The target is an HTH TFE/IIEalpha-type domain-containing protein from the fungus Dactylonectria, possibly a single domain of it.

Target sequence: MEAARRLLRCVARSFHTAEQVVIVDLLTQRQILSLHKLSQHLDLSMRRIQAHCNELESAQMLELHQVDMVNTYCFVNYPAAIHAIRWRLSIIRDETETPKSTDPEHYCARCEIVWPVLDLVDQDSPDGLLCPKCGKLTALLQKEDVSASLFADLGFFELRLREVDQTMLPNSSFWAAYKTPPESERIQQETIRWQGH

Starting design, an 89-residue minibinder: GRSREAIENLLELIRASANDPDGRAAAAFAFRRMLSADARRSSAAEARRRLREMRERFEEYAASSDVDPASRELFRALLREIEDILARL

Here is the predicted structure of the unmutated complex.
Amino acid sequence: MEAARRLLRCVARSFHTAEQVVIVDLLTQRQILSLHKLSQHLDLSMRRIQAHCNELESAQMLELHQVDMVNTYCFVNYPAAIHAIRWRLSIIRDETETPKSTDPEHYCARCEIVWPVLDLVDQDSPDGLLCPKCGKLTALLQKEDVSASLFADLGFFELRLREVDQTMLPNSSFWAAYKTPPESERIQQETIRWQGH
Amino acid sequence: GRSREAIENLLELIRASANDPDGRAAAAFAFRRMLSADARRSSAAEARRRLREMRERFEEYAASSDVDPASRELFRALLREIEDILARL
Repeated sequence: MEAARRLLRCVARSFHTAEQVVIVDLLTQRQILSLHKLSQHLDLSMRRIQAHCNELESAQMLELHQVDMVNTYCFVNYPAAIHAIRWRLSIIRDETETPKSTDPEHYCARCEIVWPVLDLVDQDSPDGLLCPKCGKLTALLQKEDVSASLFADLGFFELRLREVDQTMLPNSSFWAAYKTPPESERIQQETIRWQGH
Repeated sequence: GRSREAIENLLELIRASANDPDGRAAAAFAFRRMLSADARRSSAAEARRRLREMRERFEEYAASSDVDPASRELFRALLREIEDILARL
């Protein structure tokens, strides 16, 4: 259980903004919190809290559950989050292991486009190769590789995942967690039940 | 823009991680991912300039009176990493 919480806190710090890290830290302690409680704790508008939670949901770091017209809860589904984390790390590993292309490329800072040199052969000038789209001078793209450091960093997360595999995970049911709330959420649960039909 | 926002987010993560070895490792990973993304898009000269700007910002932040000693220690460790990378470029 603690291994899964530790992993999520580390992943949030590596992939998400500081405000999103605070949201994840709170949810690793409570597993379930309303958007209103998050807004109060972070002293952020409901609009900003909603935007952060939407980004975290798209990464599967949390789930959003609307229980009625005014009450929405954040919930951590640990099995789903861990699966998504494995997927994200596998993509980074594949990118890190991809052989670096030796074909020269140029970058147009104005258009923010990477051009293969073969696409620029007709755009030569005394000062260098010109962007076919805007005519501005392009710069040779340096492909410095920091892969060794990234492999070491991935090993850290892989060790954390192995620790998670040796532990039991927290409950993955929102409705079970919603019916047995932390002490600090009990008033909200009572209000929600009485707001129903 | 994008570079400034990423630097500020990293500075906050470093502060949040000062007494947490796992948080420190995660912040270092975020830092290296930011550098790797820049290196894929930038010339060596642009990468050096951005690293010097980042070093300057980290030094300013670490000198701030509202930064605790543990956070200063982490800033110094990451400053050494920046200097190591600059020496390689």

The site is largely helical, combining nonpolar target residues such as F15, L150, F156 and F157 with charged ones such as R6, R13 and D153. The binder meets it with its first two helices. Structures and binding outcomes alike come from computation, with no measurement behind them. Each design mutates the reference, the best binder up to that point.

## Design 1

With E12→D, A26→K, F29→R and R40→E, the binder is predicted to bind far worse. No reliable complex emerges. In the reference, A26 sits against target C10 and R13, while F29 lies among target F15, L150 and F157. Long, charged side chains probably suit neither spot.

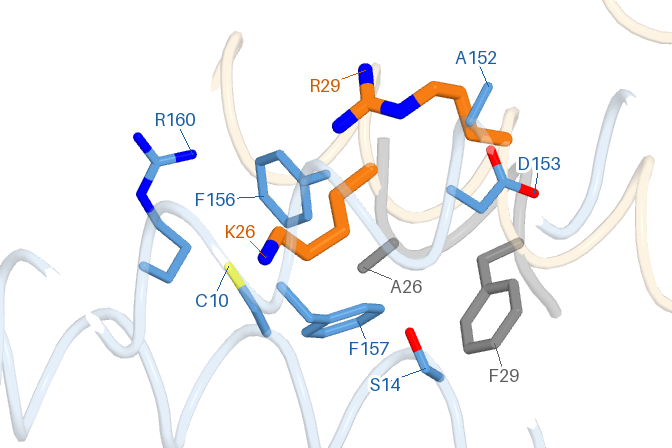
F29→R and A26→K overlaid on the reference pose near target C10, D153 and F157, with old side chains gray, new ones orange and target residues blue. The close-ups each come from a single predicted structure, whose polar contacts are dashed; the text goes by what most predictions agree on, which may be fewer bonds.

## Design 2

L13→D, S17→P and A44→Y give a far poorer predicted binder. Its placement is uncertain. Aspartate removes the nonpolar surface that L13 offers target R13 and V21, a plausible cost, though proline may also distort the loop after helix 1.

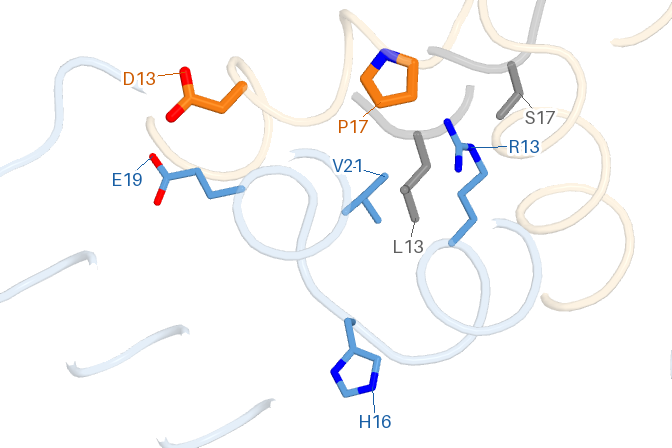
L13→D and S17→P overlaid on the reference pose near target R13 and V21.

## Design 3

Combining N9→R, D22→K, A26→V and S42→G yields a design predicted to bind far worse. The model cannot place it reliably. Lysine at 22 would turn a salt bridge with target R6 into repulsion, and the hydrogen bond from N9 to the backbone of target A18 is also at risk.

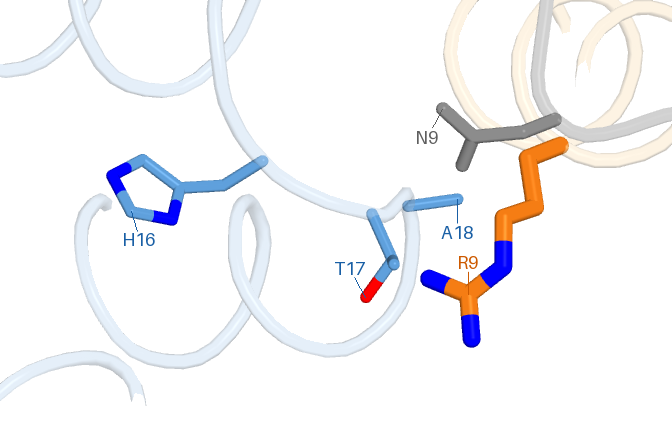
N9→R overlaid on the reference pose near target T17 and A18.

## Design 4

A28→R, F29→A, A30→D and R40→E make a far poorer predicted binder. No dependable pose results. Alanine cannot fill the space of the F29 ring, and aspartate brings charge to where A30 meets target S14. Either could contribute.

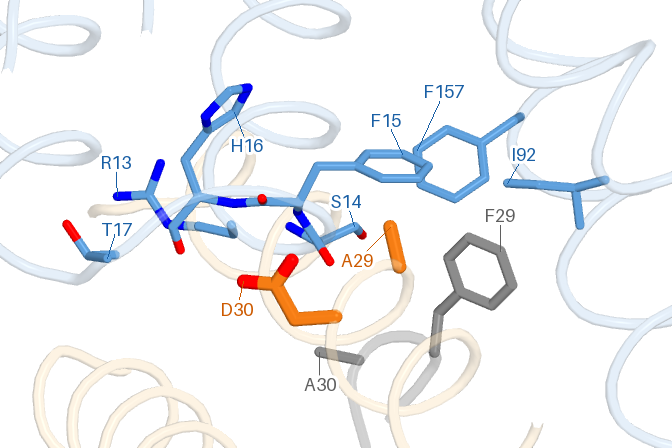
F29→A and A30→D overlaid on the reference pose near target S14, F15 and F157.

## Design 5

The design carrying L13→N, F29→V and R32→Y is predicted to bind far worse. Its docking is unresolved. Nonpolar contact would shrink at 13 and 29, and tyrosine cannot reproduce the salt bridge from R32 to target D153.

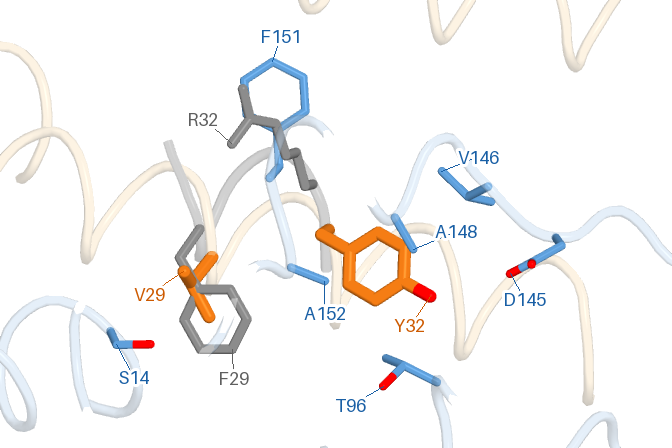
F29→V and R32→Y, with target S14, V146 and F151.

## Design 6

With S36→F and R88→G, the binder is predicted to bind far better. Serine at 36 only brushes target V146 and L150, whereas phenylalanine rests against both and reaches target E95 and T96. Nearby, F29 gains target L154, and L35 gains target V146. G88 merely grazes target Q142, so filling space with the ring is the likelier cause, though it is not tested alone. This design becomes the reference.

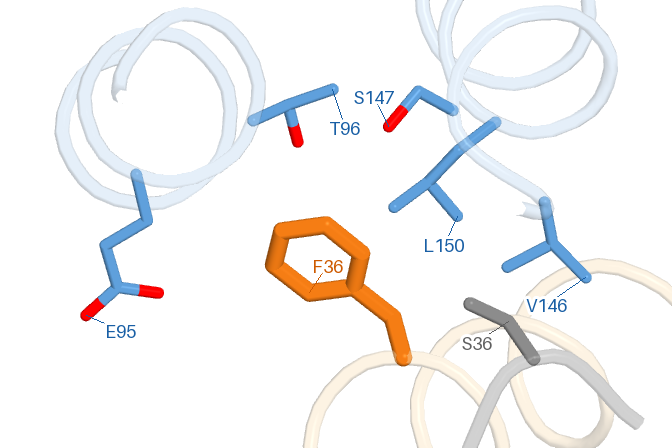
S36→F, with target E95, T96, V146 and L150.

## Design 7

R32→A, F36→L, R40→Q and L89→M produce a far poorer predicted binder. The complex is poorly defined. Alanine forfeits the salt bridge to target D153, and leucine offers less surface than the ring. Glutamine may also fall short of the backbone of target E95 and T98, to which R40 hydrogen-bonds in the reference.

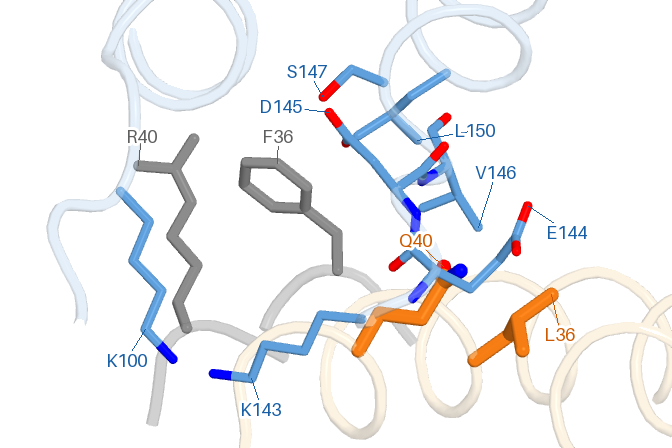
R40→Q and F36→L overlaid on the reference pose near target K100, V146 and L150.

## Design 8

After N9→D, A25→R and A26→V, the binder is predicted to bind far worse. Locally it appears to gain: R25 pairs with target D153, V26 adds target F156 and F157, and D9 skims target T17. However, R40 loses its bond to target E95, and A45 leaves target V114. Valine, bulkier than alanine, may shift the helix, but the contacts do not settle this.

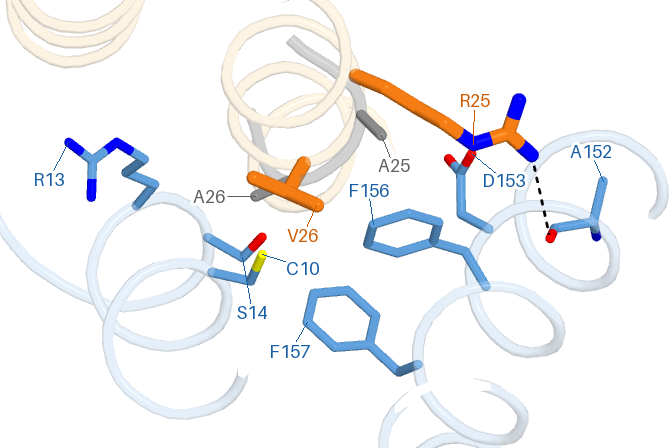
A26→V and A25→R, with target C10, D153, F156 and F157.

## Design 9

E12→K, R32→P, L35→V and A44→V give a design predicted to bind far worse. It finds no trustworthy position. Proline removes the salt bridge to target D153 and probably disrupts helix 2, while valine shortens the side chain that touches target V146 from position 35.

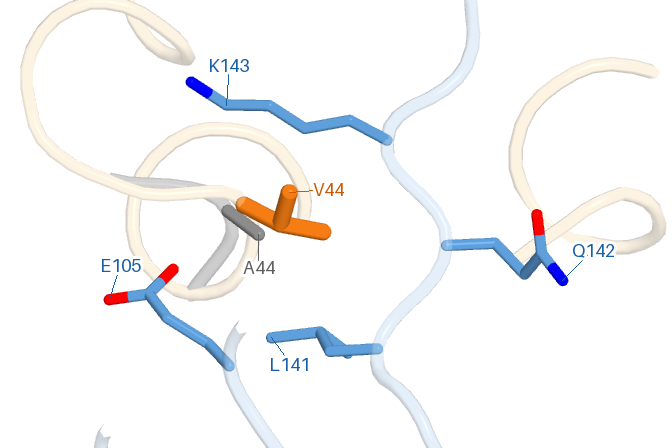
A44→V overlaid on the reference pose near target E105, L141 and K143.

## Design 10

The pair R40→K and A44→R makes a far poorer predicted binder. Its pose is unreliable. Lysine keeps the charge but lacks arginine's branched hydrogen-bonding group, which may matter at the backbone of target E95 and T98. A44, beside target L141 and K143, changes too, so the cause remains open.

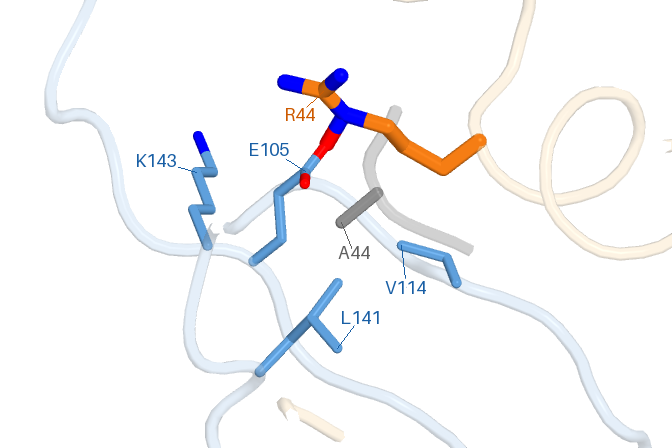
A44→R, with target E105, V114, L141 and K143.

## Design 11

With D22→M, A26→P, A39→L and R40→F, the design is predicted to bind far worse. No clear binding mode appears. Methionine cannot form the salt bridge to target R6, phenylalanine has no side-chain hydrogen-bond donor for target E95 or T98, and proline may kink helix 2.

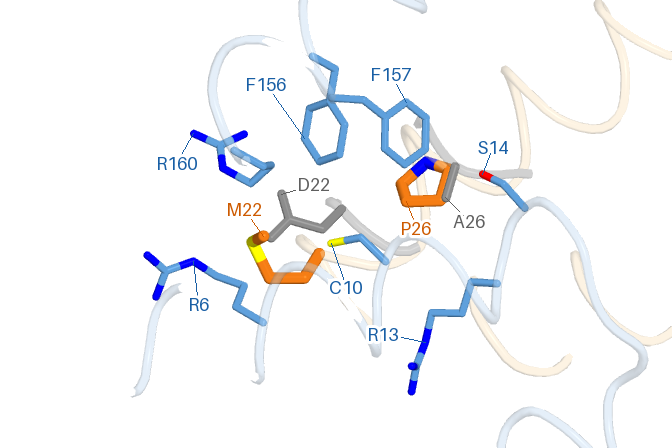
A26→P and D22→M, with target R6, C10 and S14.

## Design 12

N9→D together with R41→Y yields a far poorer predicted binder. The model leaves its position in doubt. In the reference, N9 has no lasting contact and R41 only grazes target K100, so the contacts do not explain the loss.

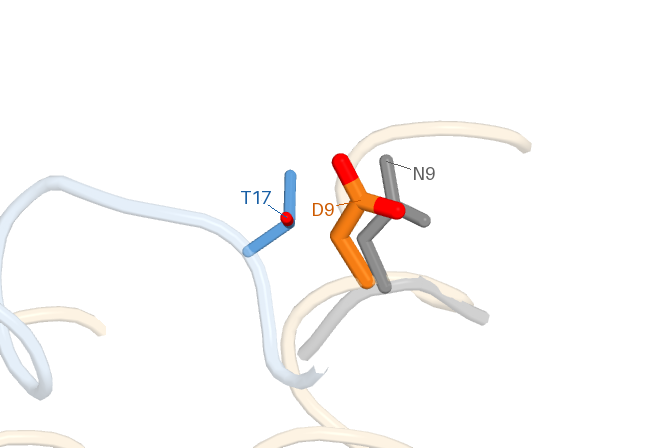
N9→D overlaid on the reference pose near target T17.

## Design 13

A binder bearing D22→G, R40→Y, S42→L and A44→S is predicted to bind far worse. It cannot be docked with confidence. Glycine gives up the pairing with target R6, and tyrosine is unlikely to reproduce the hydrogen bonds from R40 to the target's backbone.

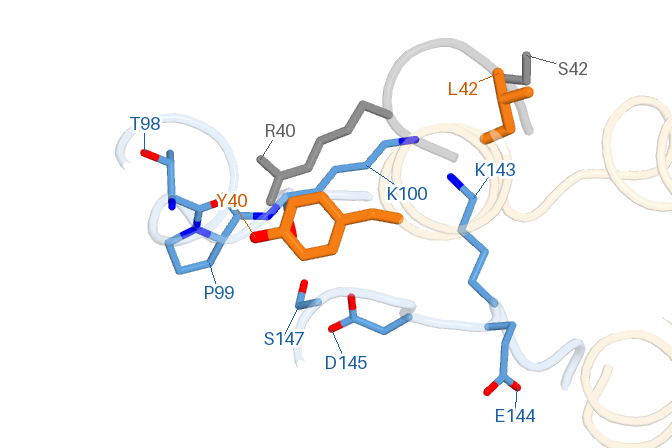
R40→Y and S42→L overlaid on the reference pose near target T98, K100 and K143.

## Design 14

N9→D, L13→I and A25→R make a better predicted binder. D9 touches target T17 and hydrogen-bonds to the backbone of target A18. Isoleucine stays nonpolar and extends contact from target R13 to A18 and V21. R25 keeps alanine's contact with target F156 while adding a salt bridge to target D153 and a bond to the backbone of target A152. A few contacts lapse elsewhere.

Design 8 shares D9 and R25, so the difference lies in gaining I13, keeping A26, or both. Design 14 becomes the reference.

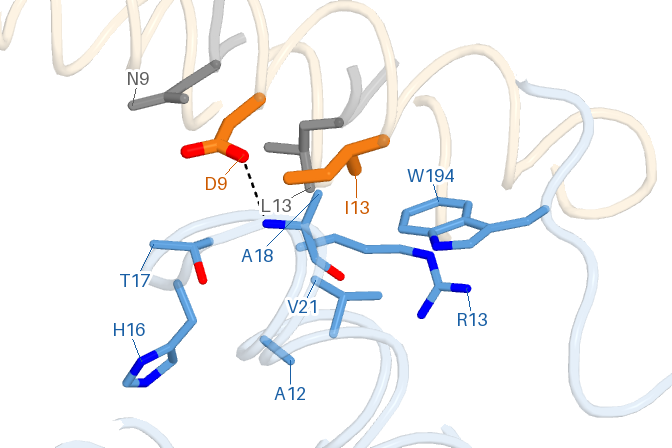
L13→I and N9→D, with target R13, T17, A18 and V21.

## Design 15

With A16→M, G23→E, R33→L and A87→R, the binder is predicted to bind better. Methionine reaches target A18 and V21, beyond alanine's range. Glutamate forms salt bridges with target R9 and R13, where glycine made only slight contact. Leucine gives up a bond to the backbone of target S14, but keeps target F15 and adds I92 and L150, a fittingly nonpolar group. R87 has no steady partner. The gain may be shared, and all four mutations pass into the reference.

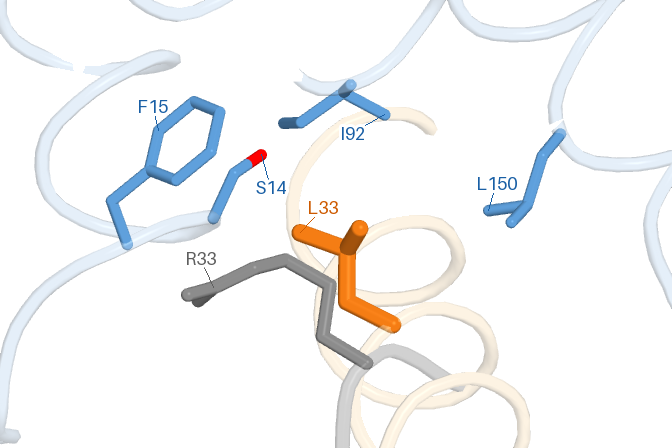
R33→L, with target S14, F15, I92 and L150.

## Design 16

A37→R, R41→Y, A44→R and D68→E give a better predicted binder. Positions 37 and 41, previously without steady contacts, both engage target E95, by a salt bridge and a hydrogen bond respectively. R44 trades target E105, L141 and K143 for Y107. E68 stays off the interface, and M16, F29 and L33 lose some contact. Y41 and R44 also occur in designs 12 and 10, so their value seems to depend on the surrounding sequence. All four mutations are kept.

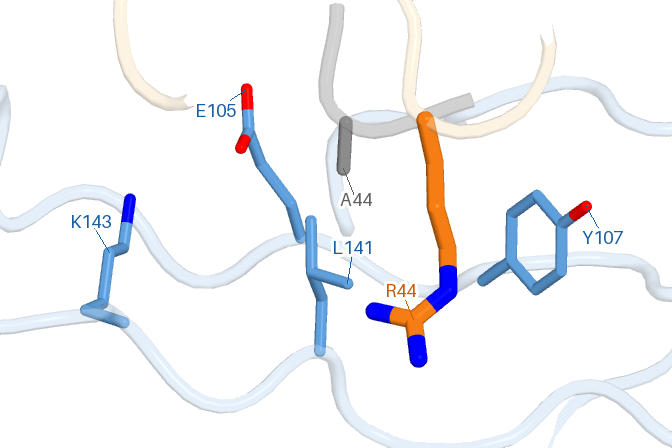
A44→R, with target E105, Y107, L141 and K143.

## What the target wants

Design 16 is the best overall, with a confidently modelled interface, and is predicted to bind far better than the start.

Final sequence: GRSREAIEDLLEIIRMSANDPDERRAAAFAFRLMLFRDARYSSRAEARRRLREMRERFEEYAASSDVEPASRELFRALLREIEDILRGL

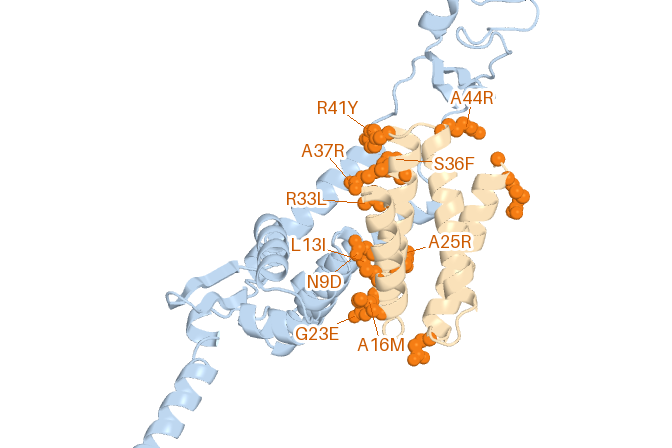
The final complex, with the target pale blue, the binder pale orange and side chains that differ from the start as orange spheres.

The predictions favor a nonpolar core on the binder's helix 2: F29 among target F15, L150, L154 and F157, L33 against target I92, and F36 against target V146 and L150. Small alanines suit 26 and 30, facing target S14. On helix 1, nonpolar I13 and M16 cover target V21.

Around this core, they favor complementary charges. Acidic D22 and E23 meet target R6, R9, R13 and R160. R25 and R32 pair with target D153, while R37, R40 and Y41 gather around target E95.

The changes to avoid are those seen only in poorer predicted binders: smaller or charged residues at 29, polar ones at 13, anything larger at 26, proline within helix 2, and loss of D22, R32 or R40. Because mutations always come in groups, each of these preferences remains an inference.